Designing a nanobody against a YugN-like family protein

Target, a YugN-like family protein or one domain of it: MKFEESGIEGLTADLNRLDDIMENEGFVRAGQWDYERVTYDRKFDMVEGRFYLRVFGYAIEGDVGARRAVIKLMTPLLGKYYYPHGVEYGEDEHFPPQLLKTSKTVLNSIKEKVSALEV

Starting nanobody: QVQLQESGGGLVQAGGSLRLSCAVSGITGRIEYMYWYRQAPGKQRELVAIILYSGISLYADSAKGRFTISRDNTKNTVYLQMDNLKPEDTAVYYCNARDSGGSYWGQGTQVTVSS

The predicted pose of the binder on its target:
């Protein structure tokens, strides 16, 4: 599922400040090291299953490895984990209404915090 | 081991189109993420597009509205349809695949857009 109306896509921030904002919102950097991109995941464990809210970003200036990069954010995704296959982000996935509400609240909080840094 | 091979690059006039392909071989599992990147001379490599196994696609600003990423999961192949090409699209285009075992890069294919 895509959150095309989240207001996240296109926002920019310094990598170090972005990492702080995302960590404070319960996200972790997904495991692979990369010079050009970042991936932030927040896990939701619910009765209905395990879900991940994912935010991709890519460097428009600098280098993620050197931690002196400006990151542009992409459209957030919500997906369901299917053991052992991994997370499914397809359009046909059904999500609990509480998860959708929480996801939108979290994304709006990120939008506000990151937008305050763009100046 | 895992190998990526780009094709479909070339010289094209501004306003033209190209279709890039990237075939992945030597992999037995599911490839969740496939990517296109590009690097112009003297510039940092930049993301163009991402496509997930499900077919969900994400685009960098430079690609939106002009480029379309797609994939054929039965062939482990990703495509980049590039329309209304501009001289600033001139770059070496790289595909990238990711799975649980690592991140794999192709050798690149040159795209040159003349004015």
């Amino acid at each position: 599922m895509k959150f095309e109306e989240s207001g996240i896509e296109g926002l920019t921030a310094d990598l170090n400040r972005l990492d702080d904002i995302m960590e404070n919102e319960g996200f972790v950097r997904a495991g692979q090291w990369d010079y050009e991109r970042v991936t932030y995941d927040r896990k939701f464990d619910m009765v209905e299953g395990r879900f991940y809210l994912r935010v991709f970003g890519y460097a428009i200036e600098g280098d993620v490895g050197a931690r002196r990069a400006v990151i542009k954010l992409m459209t957030p995704l919500l997906g369901k984990y299917y053991y052992p296959h991994g997370v499914e982000y397809g359009e046909d996935e059904h999500f609990p209404p509480q998860l959708l509400k929480t996801s939108k609240t979290v994304l709006n909080s990120i939008k506000e915090k990151v937008s305050a840094l763009e100046v | 081991q895992v190998q990526l091979q780009e094709s479909g690059g070339g010289l094209v006039q501004a306003g033209g189109s190209l279709r890039l392909s990237c075939a992945v071989s030597g992999i037995t599992g599911r490839i969740e993420y496939m990517y296109w990147y590009r690097q112009a001379p003297g510039k940092q490599r930049e993301l163009v597009a991402i496509i997930l196994y499900s077919g969900i696609s994400l685009y960098a600003d430079s690609a939106k509205g002009r480029f379309t990423i797609s994939r054929d999961n039965t062939k482990n192949t990703v495509y980049l349809q590039m329309d209304n090409l501009k001289p600033e699209d001139t770059a070496v285009y790289y595909c990238n695949a990711r799975d649980s075992g690592g991140s794999y890069w192709g050798q690149g294919t040159q795209v040159t857009v003349s004015s």

The site lies mostly on the target's strands, where F56, Y58 and L77 join loop residues M74 and Y89 in offering nonpolar surface. Charged target residues include E36, R37, R54, K72 and E88. The nanobody meets them with its framework as well as its binding loops, CDR1 to CDR3. Numbering is sequential along each chain and follows no antibody scheme.

All structures, and all judgments of whether a change strengthens, weakens or preserves binding, are computed rather than measured. Each variant is compared with the parent sequence, the best design up to that point.

1. S103N changes a CDR3 serine that only grazes target Q32 and R37. Would you keep this variant or drop it? Prediction: keep it; modelled binding improves. N103 forms a hydrogen bond with target R37, probably because the longer amide reaches an arginine that serine cannot. S103N joins the parent sequence.

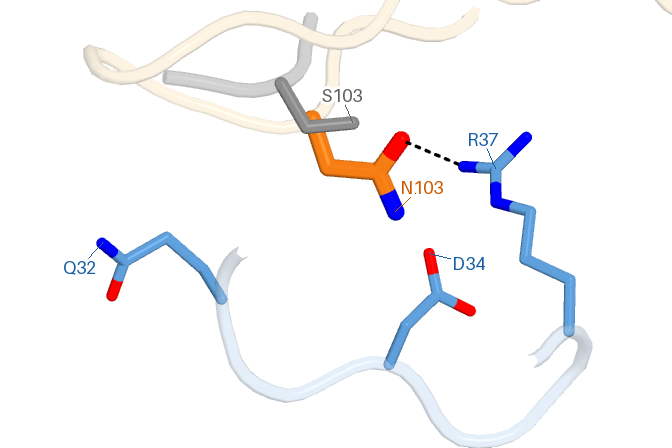
S103N, with the old side chain in gray, the new one in orange and target Q32, D34 and R37 in blue. Dashes in these pictures mark polar contacts in a single prediction; some don't hold up in repeat predictions, and the text doesn't count them.

2. In CDR2, L52 rests against target L77 and Y89, and I56 against target K2, Y89 and G90. D99 in CDR3 has no steady partner. Does L52A/I56V/D99S improve complementarity with the target? Prediction: no, computed binding worsens. A52 retains only target Y89, V56 touches target K2, L77 and Y89, and S99 stays free. Binder R30 and Y33 gain contacts, but binder R98 loses its hydrogen bond to the backbone of target Q32. D99S may unsettle CDR3, though its effect cannot be separated from the others. The parent sequence stays.

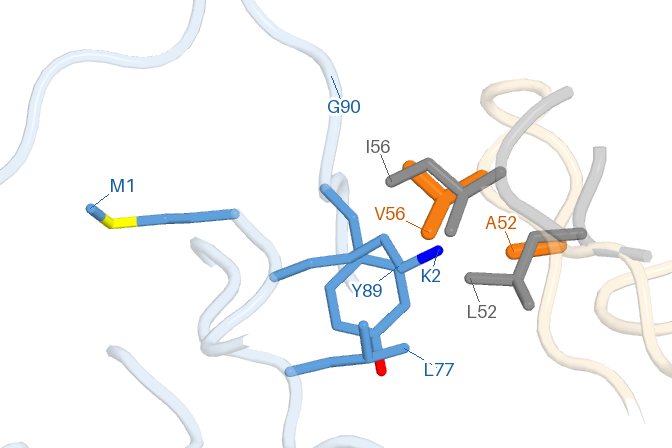
I56V and L52A beside target K2, L77, Y89 and G90.

3. Y33 in CDR1 hydrogen-bonds to target R54 and lies against target F56. What is your verdict on Y33H: tighter, looser or the same binding? Prediction: looser, so the variant is dropped. Histidine keeps both contacts, and binder R30 gains a hydrogen bond to the backbone of target H85. The contacts do not explain the loss.

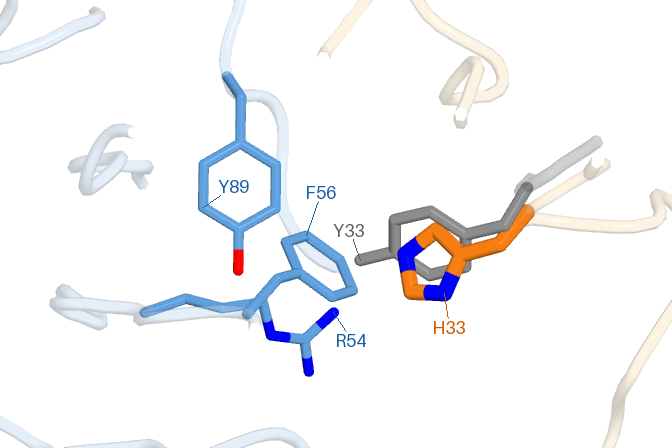
Y33H with target R54, F56 and Y89.

4. Y33H/S57A/R98E combines that change beside target R54 and F56 with two others. S57 in CDR2 bonds through its backbone to target K2. R98 in CDR3 touches and hydrogen-bonds to target Q32 and pairs with target D34, but sits near the like charge of target R37. Keep or drop? Prediction: keep; binding is expected to improve. E98 forms a salt bridge with target R37, while binder N96 and N103 lose their hydrogen bonds to it. Contacts at positions 33 and 57 persist. Turning repulsion into attraction is the likeliest benefit, although R98E is not tested alone. All three changes carry forward.

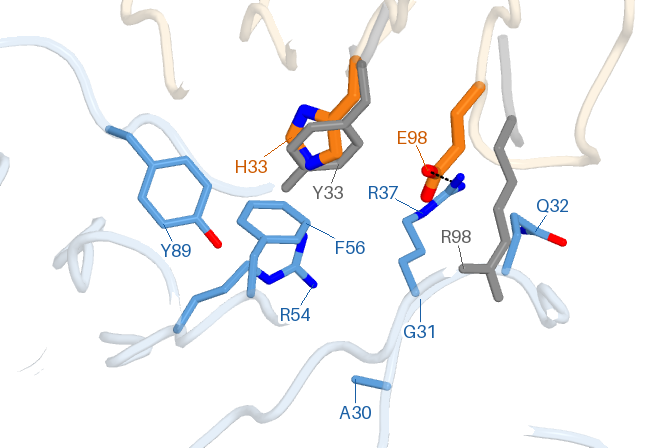
R98E and Y33H with target Q32, R37, R54 and F56.

5. S54 in CDR2 makes only glancing contact with target Y89 and G90. Does S54D improve the fit? Prediction: no, modelled binding is about the same. D54 hydrogen-bonds to the backbone of both residues and leans on target Y89. The cost of stripping water from a carboxylate may cancel that gain. Serine stays.

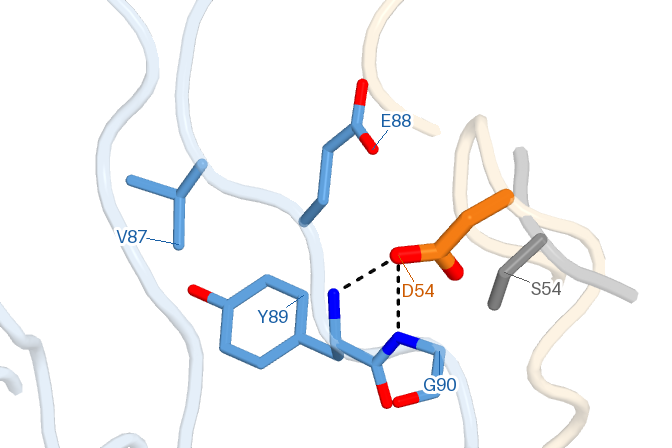
S54D beside target V87, E88, Y89 and G90.

6. E32 in CDR1 brushes target H85, and N96 in CDR3 brushes target R37. Is binding with E32Q/N96Y tighter, looser or the same? Prediction: looser. Q32 hydrogen-bonds to the backbone of target H85 and binder H33 gains contact with target Y89, but Y96 hardly engages target Q32 or R37. Either the lost negative charge or the poorly used aromatic bulk could be responsible. Neither change is kept.

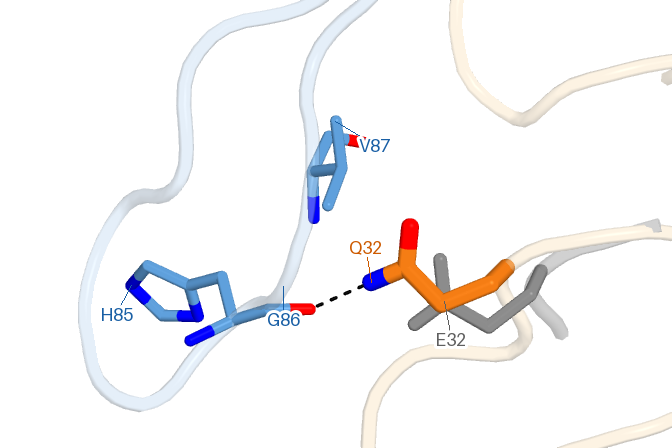
E32Q beside target H85, G86 and V87.

7. E98N/D99L/S100I rewrites part of CDR3. E98 pairs with target R37 and touches target Q32, which D99 and S100 scarcely reach. Would you keep it or drop it? Prediction: drop it; computed binding suffers. N98 still touches target Q32, L99 bonds to it through the backbone, and I100 finds no steady partner. Binder N96 and N103 regain hydrogen bonds to target R37, but these may not repay the lost salt bridge and the largely unused hydrophobic side chains.

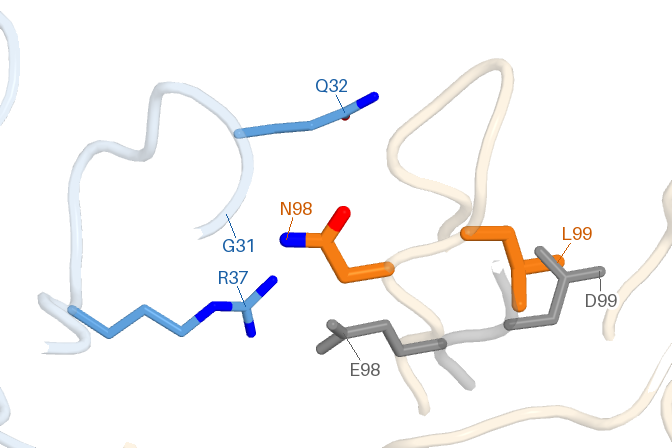
E98N and D99L with target G31, Q32 and R37.

8. In CDR2, I50 sits against target F56 and M74, and L52 against target L77 and Y89. G102 in CDR3 skims target Q32. Does I50D/L52N/G102L improve complementarity? Prediction: no, computed binding is roughly unchanged. However, the nanobody docks differently. D50 pairs with target K113 near the like charge of target E25, D50 and N52 hydrogen-bond to target N24, and L102 has no stable contact. The result therefore does not show that the original nonpolar patch accepts polar residues. The parent sequence stays.

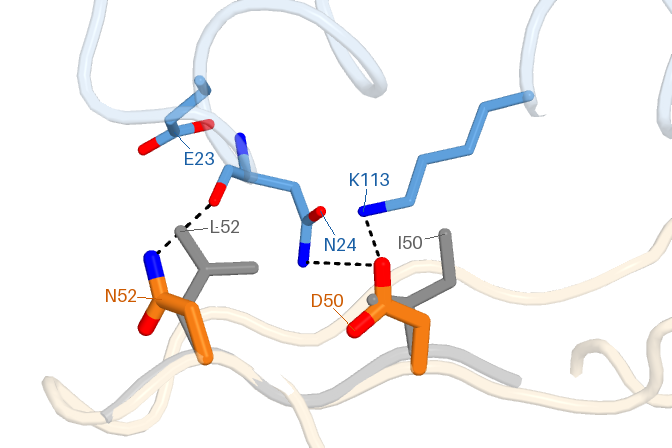
I50D and L52N with target E23, N24 and K113, the old binder overlaid on the new pose.

9. L52A/I56V returns without D99S. L52 contacts target L77 and Y89, and I56 contacts target K2 and Y89. Your verdict: tighter, looser or the same? Prediction: tighter. A52 keeps target Y89, while V56 holds its contacts and takes over target L77. Binder E32 gains a salt bridge to target R54 and a hydrogen bond to the backbone of target V87, and binder H33 switches its hydrogen bond from target R54 to Y89. Smaller CDR2 side chains may let CDR1 settle better. The contrast with variant 2 could reflect either D99S or the different parent sequence. Both changes carry forward.

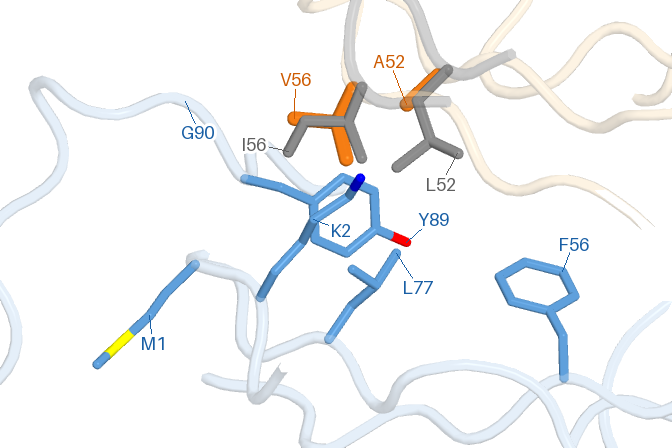
I56V and L52A with target K2, F56, L77 and Y89.

10. Y53N replaces a CDR2 tyrosine that only just reaches target E88. Keep or drop? Prediction: either way; modelled binding hardly shifts. N53 is similarly peripheral, which suggests that the ring contributes little. The salt bridge from binder R45 to target E36 disappears without an evident net cost. The parent sequence retains Y53.

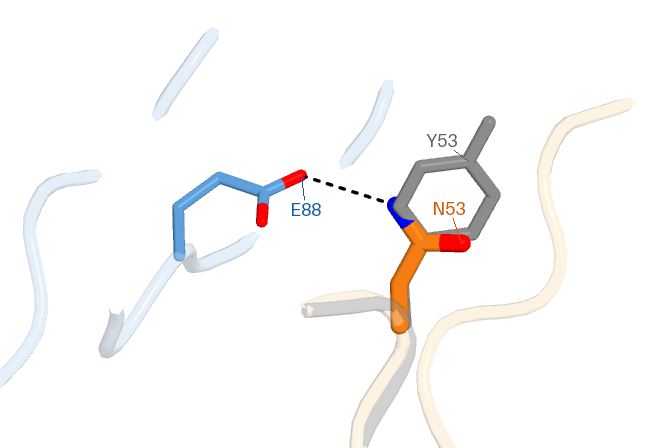
Y53N beside target E88.

11. Binder E32 now pairs with target R54 and bonds to the backbone of target V87. Does E32R improve complementarity? Prediction: no, binding is expected to worsen. R32 merely skirts target P84, H85 and G86. Binder H33 turns its hydrogen bond back to target R54, A52 leaves target Y89, and E98 loses its bridge to target R37. A positive charge near R54 plausibly pushes the interface out of register. E32 stays.

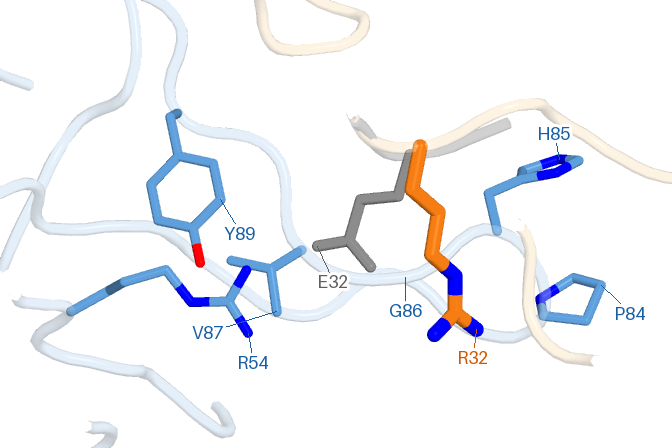
E32R with target R54, P84, H85, G86 and V87.

12. R30 in CDR1 touches target H85 and pairs with target E88, while E32 holds target R54 and V87. L58 in CDR2 nestles among target F56, M74, T75 and L77. Is R30K/E32I/L58Y tighter, looser or the same? Prediction: far looser, and it is dropped. No reliable bound arrangement emerges, so new contacts cannot be assigned. Losing the acid at 32 and crowding position 58 are both plausible causes, and R30K may contribute.

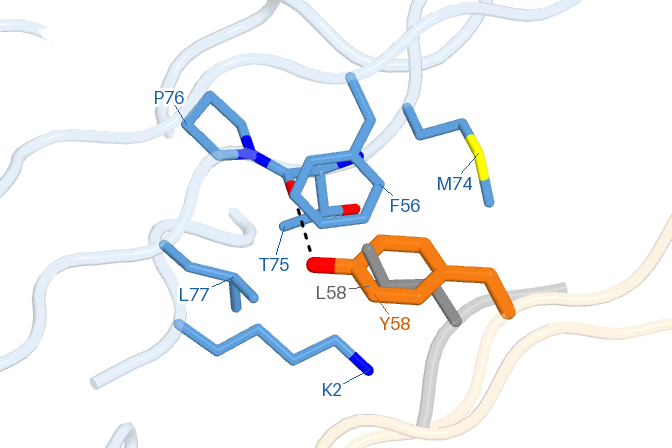
L58Y with target F56, M74, T75 and L77.

13. In CDR1, H33 contacts target F56 and hydrogen-bonds to target Y89, and Y35 lies along target R37. N103 in CDR3 touches target Q32. Would you keep H33Q/Y35D/N103W or drop it? Prediction: drop it; computed binding suffers greatly. D35 forms a salt bridge with target R37 and W103 touches target Q32 and R37, but Q33 retains only target F56. Binder E32 loses its bonds to target R54 and V87, and binder Y37 its bond to target R37. The new charge pair apparently cannot offset this wider disruption, for which no single change can be blamed.

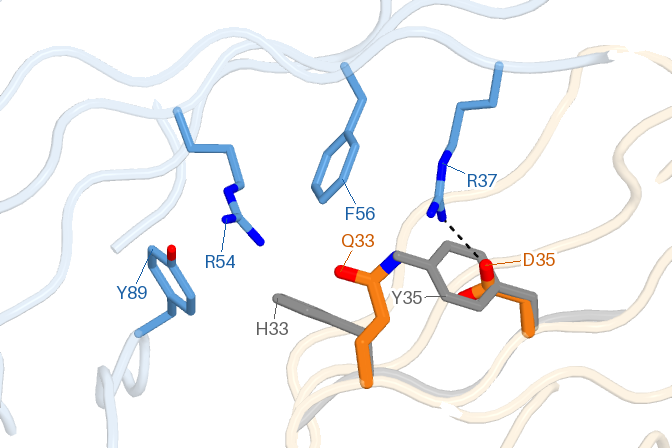
H33Q and Y35D with target R37, R54, F56 and Y89.

14. A57 bonds through its backbone to target K2, and L58 fills the space by target F56, M74, T75 and L77. Does A57S/L58R improve the fit of CDR2? Prediction: no, modelled binding is far worse, and the variant is dropped. The nanobody cannot be placed with confidence. Serine at 57 makes the same backbone bond in earlier designs, so suspicion falls on the long, charged arginine in a nonpolar patch.

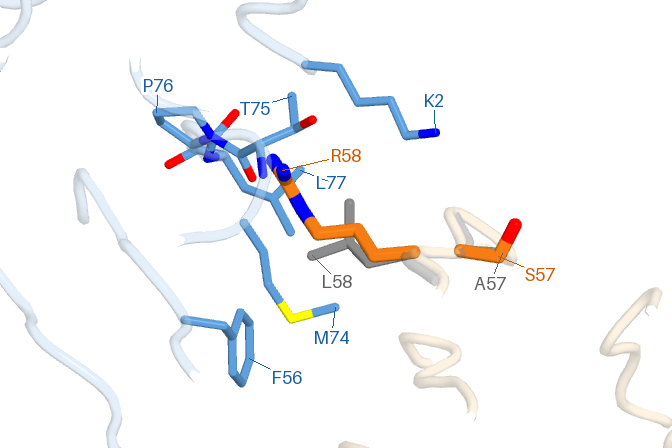
L58R and A57S overlaid on the earlier design's pose, with target K2, F56, M74 and L77.

15. L58E alone puts an acid in place of the leucine touching target F56, M74, T75 and L77. Tighter, looser or the same? Prediction: far looser, so L58 stays. There is no dependable model of the complex, but this single change is enough to cause the loss. Burying a carboxylate against mostly nonpolar side chains is probably too costly.

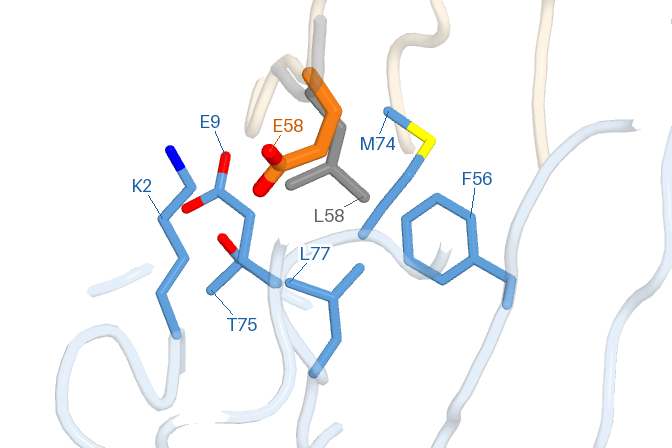
L58E with target F56, M74, T75 and L77.

16. R30A/L58G trims the arginine that meets target H85 and E88 and removes the leucine side chain from the patch around target F56 and M74. Keep or drop? Prediction: drop; binding is expected to fall sharply. The binding geometry is again uncertain. Alanine cannot form the salt bridge, and glycine likely leaves a gap and loosens CDR2, though their shares of the loss are unknown.

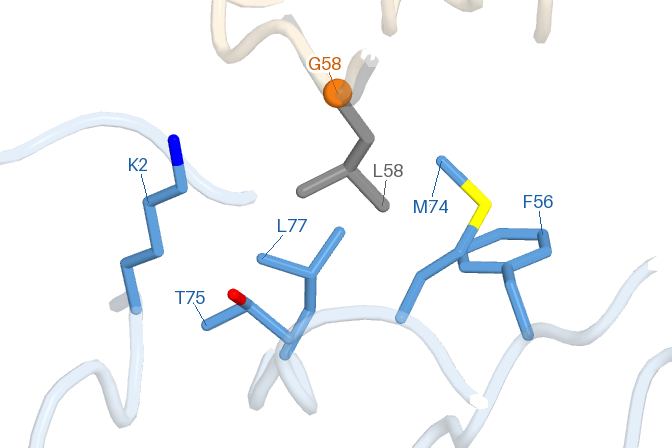
L58G with target F56, M74, T75 and L77.

17. L58Y alone offers an aromatic ring where leucine meets target F56, M74, T75 and L77. Does it improve complementarity? Prediction: no, computed binding worsens greatly, and leucine stays. No trustworthy placement is found. Tyrosine is uncharged, so size, shape or its hydroxyl seems to matter here too. This change could by itself account for variant 12.

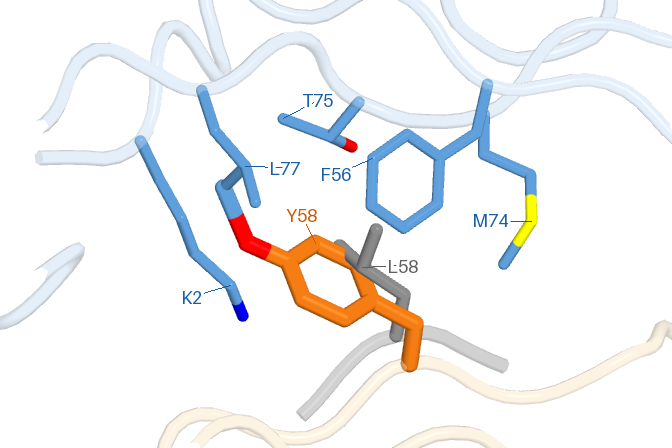
L58Y with target K2, F56, M74, T75 and L77.

The best design is variant 9, which carries Y33H/L52A/I56V/S57A/R98E/S103N relative to the start. It is predicted to bind far better than the starting nanobody, with a confidently modelled interface.

Final nanobody: QVQLQESGGGLVQAGGSLRLSCAVSGITGRIEHMYWYRQAPGKQRELVAIIAYSGVALYADSAKGRFTISRDNTKNTVYLQMDNLKPEDTAVYYCNAEDSGGNYWGQGTQVTVSS

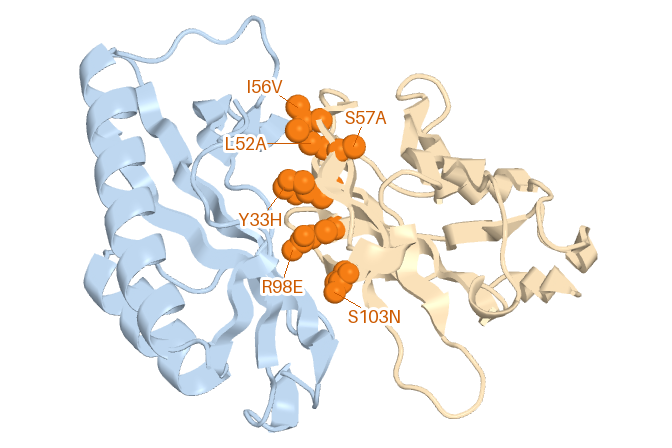
The final complex, with the target in pale blue, the binder in pale orange and side chains that differ from the start as orange spheres.

Against this target, the predictions favor an aliphatic center, above all binder L58 on target F56, M74, T75 and L77, with binder L47 and I50 covering nearby nonpolar surface. The small pair A52 and V56 appears to suit the region around target L77 and Y89.

Around that center, the models favor matched charges: binder E32 opposite target R54, E98 opposite target R37, and R30 opposite target E88. Rings at binder 33 and 35 lie against target F56 and R37 respectively, and asparagine is preferred to serine at 103. Framework residues R45, D61 and K64 add salt bridges to target E36, K72 and E9, though no variant changes them.

The predictions argue against charge or aromatic bulk at binder 58, probably glycine there too, and arginine at 32. The polar changes tried at peripheral positions 53 and 54 bring no clear predicted gain, and a new contact is best judged together with what the rest of the interface gives up.